The surface that this nanobody covered on GrlR, a negative regulator of type III secretion from Alphaproteobacteria, was a stretch of beta strands with loops at its edges. Small side chains such as alanine, threonine and valine lay there among charged ones, offering both nonpolar patches and polar partners. All the structures and outcomes described here were computed, and none was measured in an experiment.

Target sequence: MLPDGRYSAWFRIPDKEGMGIITLADGRLSGGDTVIAYSGSYIQNGDAFTATIATRRHADGQPTIFGIDEVEIDLVGTSKTTTASCRGVVKQRPDVPFEVVLVRMEG

Starting nanobody: QLQLVESGGGLVQAGGSMRLSCAASGTGYIDYVGWHRQAPGKQRELVAKIIGGRPSEDDSVKGRFTISRDNTKNTVYLQMNSLKVEDTAVYYCAAITHDDPLNEYWGQGTQVTVSS

In silico complex, binder last:
Amino acid sequence: MLPDGRYSAWFRIPDKEGMGIITLADGRLSGGDTVIAYSGSYIQNGDAFTATIATRRHADGQPTIFGIDEVEIDLVGTSKTTTASCRGVVKQRPDVPFEVVLVRMEG
Amino acid sequence: QLQLVESGGGLVQAGGSMRLSCAASGTGYIDYVGWHRQAPGKQRELVAKIIGGRPSEDDSVKGRFTISRDNTKNTVYLQMNSLKVEDTAVYYCAAITHDDPLNEYWGQGTQVTVSS
Repeated sequence: MLPDGRYSAWFRIPDKEGMGIITLADGRLSGGDTVIAYSGSYIQNGDAFTATIATRRHADGQPTIFGIDEVEIDLVGTSKTTTASCRGVVKQRPDVPFEVVLVRMEG
Repeated sequence: QLQLVESGGGLVQAGGSMRLSCAASGTGYIDYVGWHRQAPGKQRELVAKIIGGRPSEDDSVKGRFTISRDNTKNTVYLQMNSLKVEDTAVYYCAAITHDDPLNEYWGQGTQVTVSS
């Protein structure tokens, strides 16, 4: 199970990748980058990690790696103590393979 | 490996009902399963899912469709009621297993045709 804290999120689709920062606490997920904000919820059961996330723009800049500002994402993955490897399902782009790795940040 | 086989599709009159089945075989506990559909000339869209044990249906099917899972039979169902011509599509199930979360498994699809 992932402990509460801050995580770097490394994510990719074919031909594009990116990074964001997220906070996990009490089943709630929040975070973003300088342009796009993330919000959502997560559930952990043993080493199963699942989340539902929505994005929105909060500043001028490039959209998400999907080419649109607002997407709904389901993450399904397996956690270790400080990392999780996840497959993403993007509602607006269900044909696009999406991968996320979370790595706990230590300051 | 996981194999998914859809069944239950066919021709149905508008206003009617149909239940699709997605039988899973092979290894791995399913952490995510979704029903998708693709109508001619349209993008594939998610219509219902179970993630973290929580079922939900997309707003586009407005309480007419219900996803459910029978773990004893390793089968996922899509109950479709009050069918409309607009529901005509190929319906696919897709799943992600706990032990291989970076691989998404898809069935071959089952055709649903709603006649007016």

Residues are numbered sequentially along each chain, without an antibody numbering scheme. In the starting model, the binder's first binding loop, CDR1, lay against target Asp74, Val76 and Val89. CDR2 shared part of that patch and reached target Ile43, Thr50 and Lys91, while the partners of CDR3 included target Asp47, Thr78 and Arg87. Each trial made one mutation in the parent, meaning the best design so far, and was judged against it.

The first trial changed binder histidine 98 to valine, and with this mutation the predicted affinity for the target fell. In the parent, this CDR3 histidine hydrogen-bonded to target Asp47, rested against Asp47 and Ala48, and made a backbone hydrogen bond to Thr78. Valine is shorter and has no polar group. The variant could not be placed reliably on the target, so its contacts were unknown.

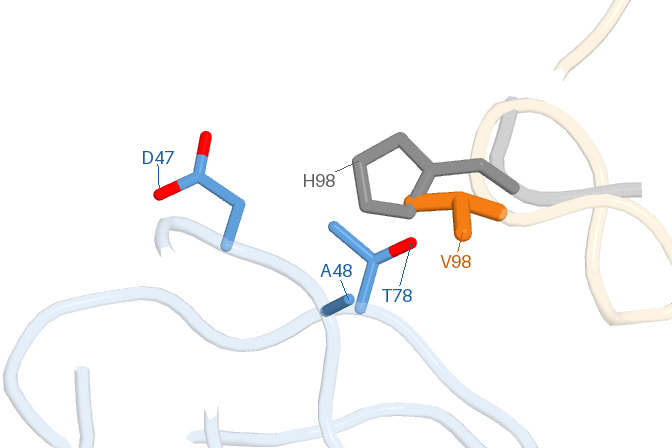
Histidine 98 to valine beside target Asp47, Ala48 and Thr78, with the old side chain gray, the new one orange and target residues blue. Dashes in these pictures mark polar contacts in a single prediction; only those that persist from model to model count as bonds in the text.

Once histidine 98 to asparagine was introduced, the nanobody became a weaker binder in the prediction. Asparagine can donate and accept hydrogen bonds, yet it gave no dependable model of the complex either. Polarity alone was apparently no substitute for the histidine ring beside target Asp47 and Ala48.

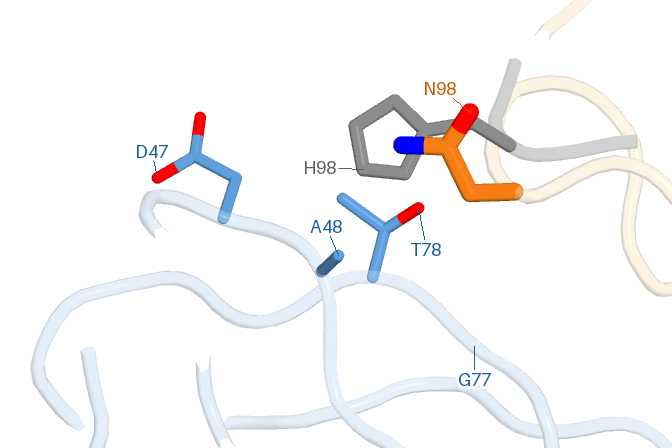
Histidine 98 to asparagine, with target Asp47, Ala48, Gly77 and Thr78.

For glutamate 104 to tyrosine, further along CDR3, predicted affinity was essentially unaltered, and the parent was kept. The glutamate had formed a salt bridge with target Arg87, whereas the tyrosine lay against Arg87 and Val89. Aromatic rings often sit well on arginine, and the new packing may have roughly repaid the lost charge pair.

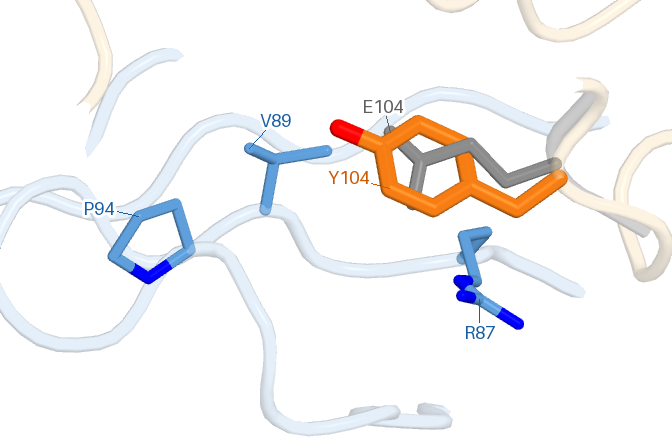
Glutamate 104 to tyrosine, with target Arg87, Val89 and Pro94.

Changing tyrosine 32 to asparagine in CDR1 likely weakened the binder's modelled engagement with the target. The tyrosine had spread across target Asp74, Val76 and Val89. No trustworthy arrangement emerged for the variant, but a small amide would probably cover those valines poorly.

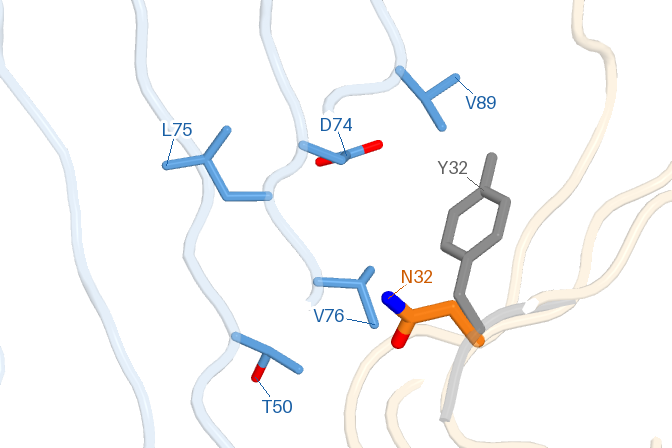
Tyrosine 32 to asparagine, overlaid on the parent's pose, with target Asp74, Val76 and Val89 among the residues drawn.

Predicted affinity for the tyrosine 32 to phenylalanine variant went down. This mutation kept the ring and removed only the hydroxyl, yet the binder's placement became uncertain. A polar group may be useful next to target Asp74, although the parent's tyrosine showed no hydrogen bond to the target that would confirm this.

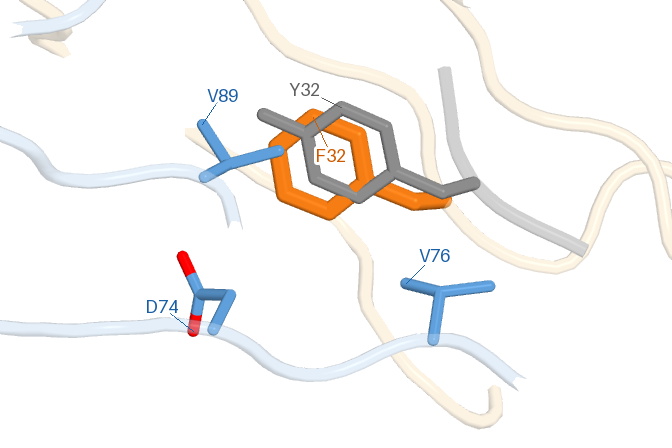
Tyrosine 32 to phenylalanine, with target Asp74, Val76 and Val89.

With glycine 52 changed to proline in CDR2, the computed affinity fell. The glycine had only grazed target Ile43 and Thr50, and the variant had no reliable pose, so the contacts explained little. Proline restricts the backbone far more than glycine does and may have distorted the loop.

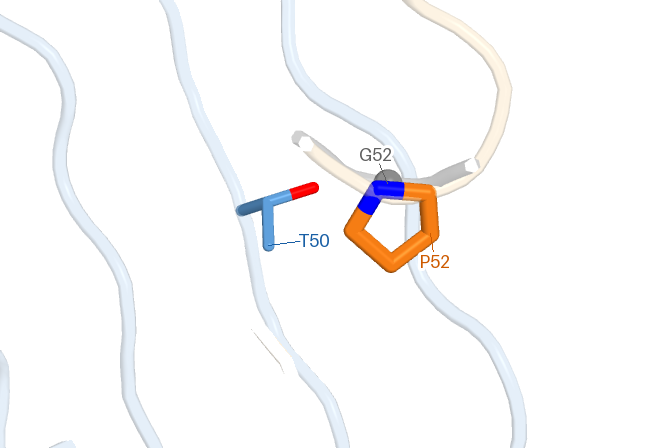
Glycine 52 to proline, with target Thr50.

Mutating histidine 98 to threonine made the nanobody a weaker predicted binder. How it would sit on the target was left unresolved. Threonine offers a hydroxyl, but it is short and branched like valine, and it plausibly could not fill the space that histidine occupied against target Asp47 and Ala48.

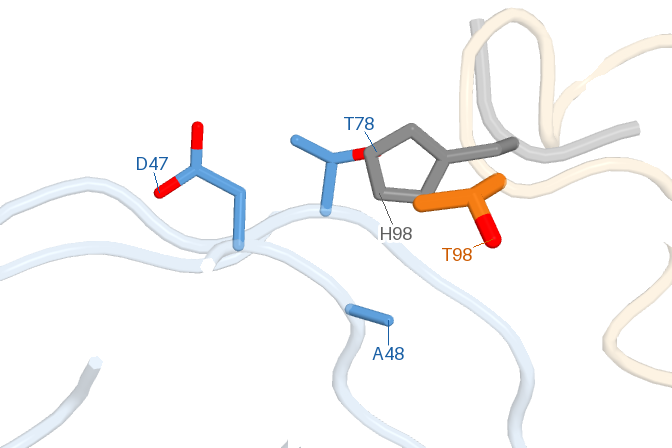
Histidine 98 to threonine, with target Asp47, Ala48 and Thr78.

For tyrosine 32 to proline, expected affinity was compromised. Proline removed the aromatic surface that had met target Asp74, Val76 and Val89, and it also constrained the CDR1 backbone. Without a credible structure for the variant, these possible causes could not be separated.

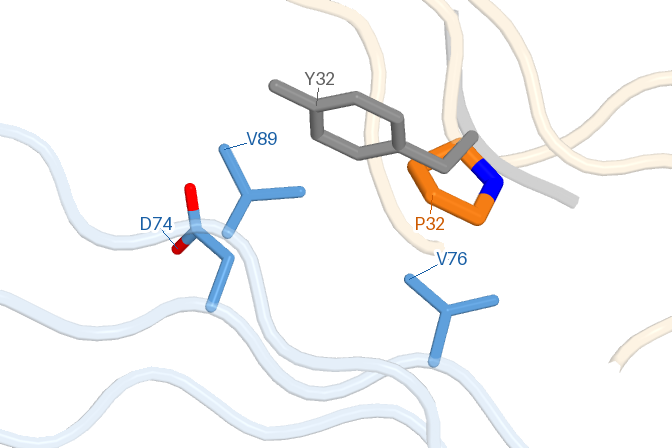
Tyrosine 32 to proline, overlaid on the parent's pose, with target Asp74, Val76 and Val89.

The aspartate 31 to serine variant's modelled engagement likely remained steady, and the mutation was not carried forward. The CDR1 aspartate had leaned on target Val76, while serine only brushed Ala48, Thr50 and Val76. Nearby, binder Tyr29 gained a hydrogen bond to target Asn45 and contact with Ala48. However, binder Tyr32 lost its packing against target Val89, as did binder Ile96 against target Arg87, so gains and losses may have cancelled.

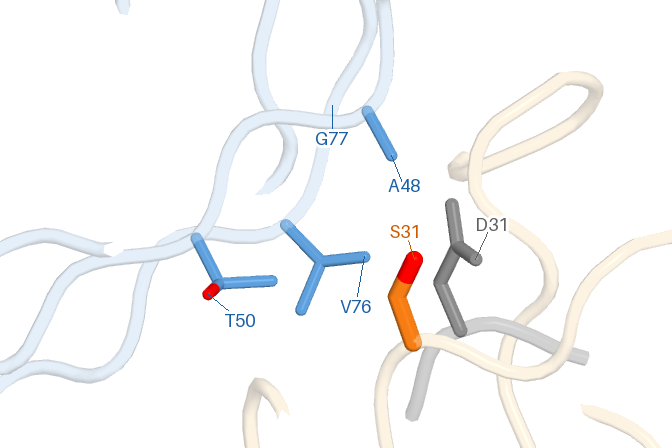
Aspartate 31 to serine, with target Ala48, Thr50, Val76 and Gly77.

Predicted affinity for arginine 54 to lysine stayed about the same, leaving the parent in place. The CDR2 arginine had rested on target Ile43, and the lysine kept the positive charge but found no consistent partner. That suggested the contact with Ile43 contributed little.

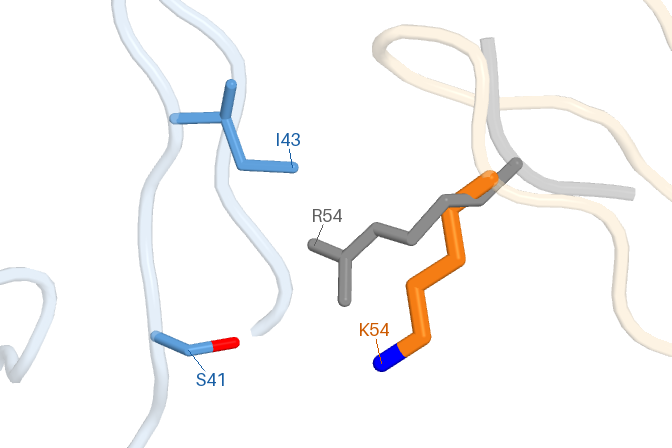
Arginine 54 to lysine, with target Ser41 and Ile43.

With glutamate 104 changed to tryptophan, the binder's predicted affinity fell. The charge that paired with target Arg87 was gone, and no convincing complex was obtained. Since tyrosine had been tolerated without that salt bridge, the larger double ring may simply have fitted less well.

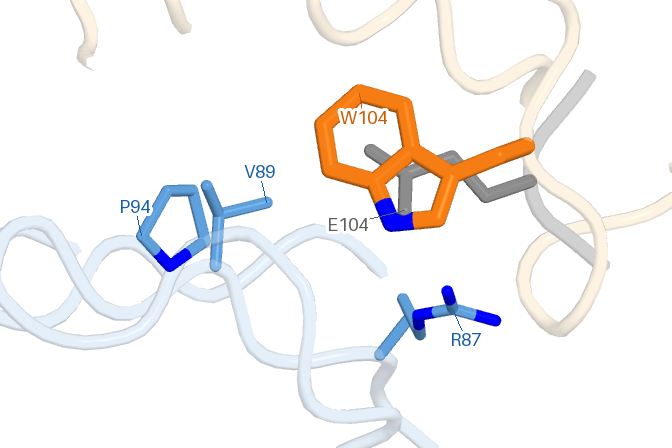
Glutamate 104 to tryptophan, with target Arg87, Val89 and Pro94.

Once lysine 49 to histidine was introduced in CDR2, the nanobody was predicted to bind more weakly. The lysine had lain against target Asp74 and formed a salt bridge with it. Histidine is shorter and mostly uncharged at neutral pH, so it probably could not maintain the pairing, though the variant's geometry was too uncertain to tell.

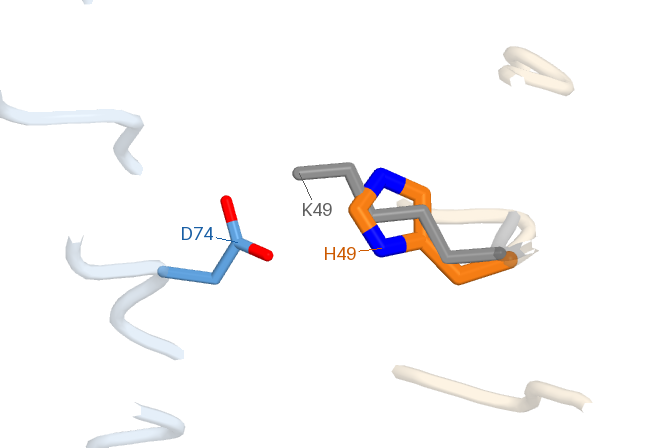
Lysine 49 to histidine, overlaid on the parent's pose, with target Asp74.

For isoleucine 51 to phenylalanine, predicted affinity was greatly improved, and this variant became the parent. The CDR2 isoleucine had contacted target Thr50, Asp74 and Val76. Phenylalanine kept these and reached Ala51 and Leu75 too, suggesting that a broad, flat ring covered the strands more fully. Elsewhere, binder Leu46 in the framework met target Pro94, while binder Tyr32, Lys49 and Arg54 lost their packing against target Val76, Asp74 and Ile43, respectively.

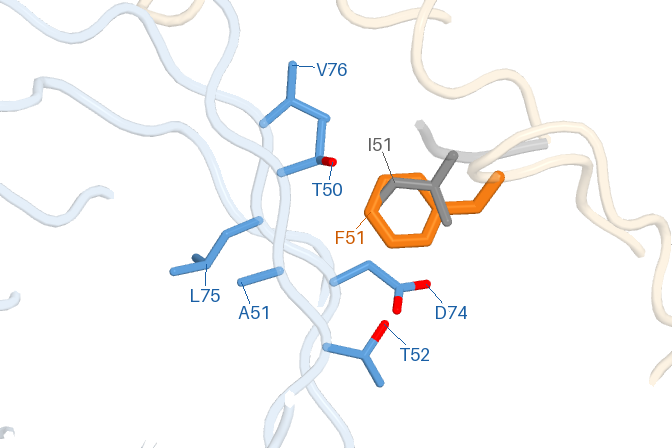
Isoleucine 51 to phenylalanine, with target Thr50, Ala51, Thr52, Asp74, Leu75 and Val76.

Changing aspartate 99 to serine likely strengthened the modelled engagement, and the mutation joined Phe51 in the parent. Both versions of this CDR3 residue only skimmed target Thr78, so the contacts did not account for the gain. One possibility was that removing a negative charge eased repulsion from target Asp47, which lay against the neighboring binder His98.

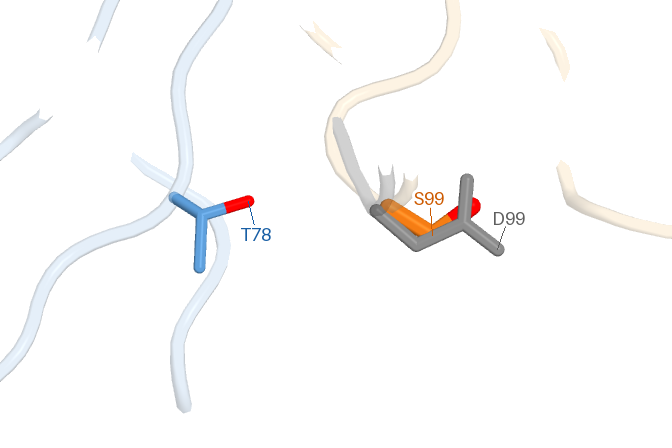
Aspartate 99 to serine, with target Thr78.

Predicted affinity for leucine 102 to aspartate stayed roughly level, so the parent retained leucine. Either residue made a backbone hydrogen bond to target Arg87, which may explain why such different side chains were interchangeable at this CDR3 position. Next door, binder Pro101 shifted its packing from target Gly77 to Ser85 and Cys86.

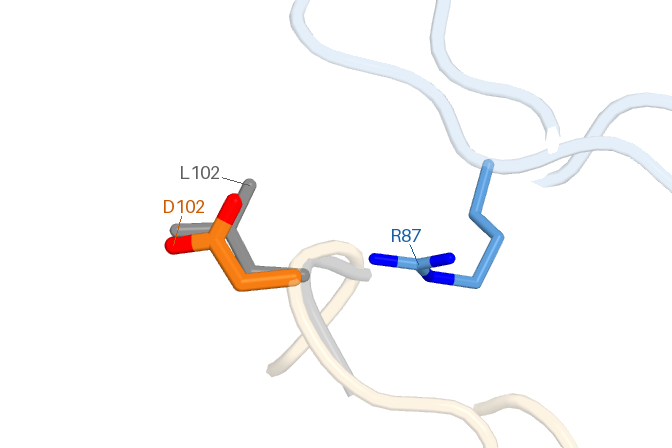
Leucine 102 to aspartate, with target Arg87.

With histidine 98 changed to valine, this time in the parent carrying Phe51 and Ser99, computed affinity fell sharply. The variant again lacked a well-defined pose. In this parent, the histidine still had its packing against target Asp47 and Ala48 and its backbone hydrogen bond to Thr78, but no hydrogen bond to Asp47. Its value therefore seemed to lie at least partly in its shape and in how it held the loop.

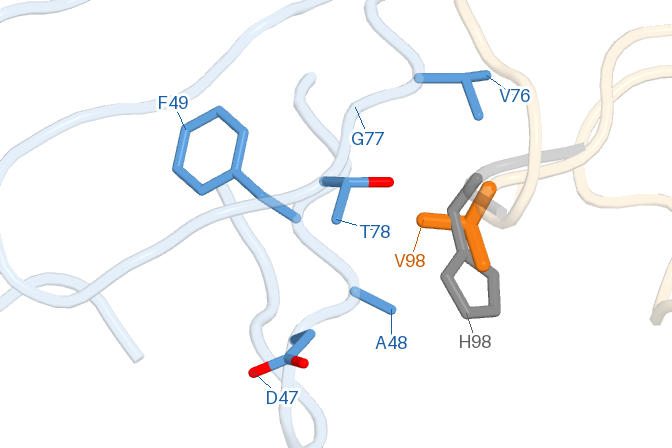
Histidine 98 to valine, with target Asp47, Ala48, Phe49, Val76, Gly77 and Thr78.

For phenylalanine 51 to tyrosine, predicted affinity was severely compromised. The phenylalanine had nestled among target Thr50, Ala51, Asp74, Leu75 and Val76, but the tyrosine variant could not be positioned with any certainty. The added hydroxyl may have lacked room, or been buried without a hydrogen-bonding partner.

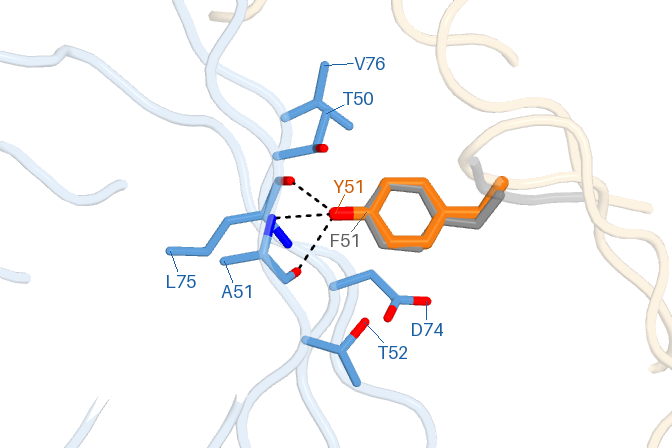
Phenylalanine 51 to tyrosine, with target Thr50, Ala51, Thr52, Asp74, Leu75 and Val76.

Once tyrosine 32 to tryptophan was introduced, the nanobody became a tighter predicted binder, and the mutation was kept. Tryptophan preserved the packing against target Asp74 and Val89 and added a hydrogen bond to Asp74, while binder Phe51 lost contact with target Leu75. A large ring bearing a hydrogen-bond donor appeared to suit this partly acidic, partly nonpolar patch. That reading also fitted the losses with asparagine, phenylalanine and proline, none of which offers both features.

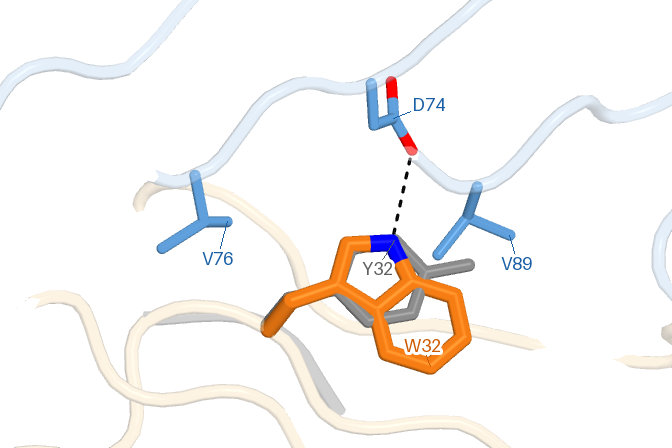
Tyrosine 32 to tryptophan, with target Asp74, Val76 and Val89.

The best design of the series combined tyrosine 32 to tryptophan, isoleucine 51 to phenylalanine and aspartate 99 to serine. It ranked far above the starting nanobody in the predictions, and its interface was modelled with confidence.

Final nanobody: QLQLVESGGGLVQAGGSMRLSCAASGTGYIDWVGWHRQAPGKQRELVAKIFGGRPSEDDSVKGRFTISRDNTKNTVYLQMNSLKVEDTAVYYCAAITHSDPLNEYWGQGTQVTVSS

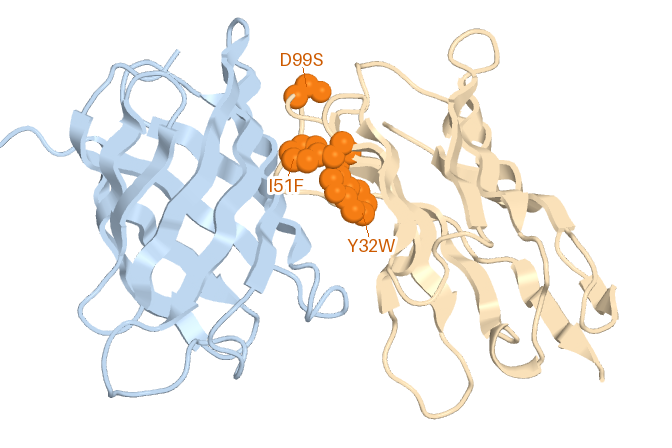
The final complex, with the target pale blue, the binder pale orange and side chains that differ from the start as orange spheres.

On this face of GrlR, the predictions favored aromatic side chains around target Asp74, each with its own chemistry. Binder position 51 did best with the nonpolar ring of phenylalanine over target Thr50 and Val76, and position 32 with a tryptophan that could both cover target Val89 and hydrogen-bond to Asp74. They also favored keeping binder Lys49 for its salt bridge to that aspartate, keeping binder His98 against target Asp47, Ala48 and Thr78, and using serine over aspartate at position 99.

Binder positions 31, 54 and 102 tolerated the one alternative tried at each, and position 104 accepted glutamate or tyrosine beside target Arg87. The changes to avoid, according to the predictions, were smaller side chains at 98, tyrosine at 51, histidine at 49, proline at 52, tryptophan at 104, and residues at 32 that gave up either the aromatic ring or the hydrogen-bond donor.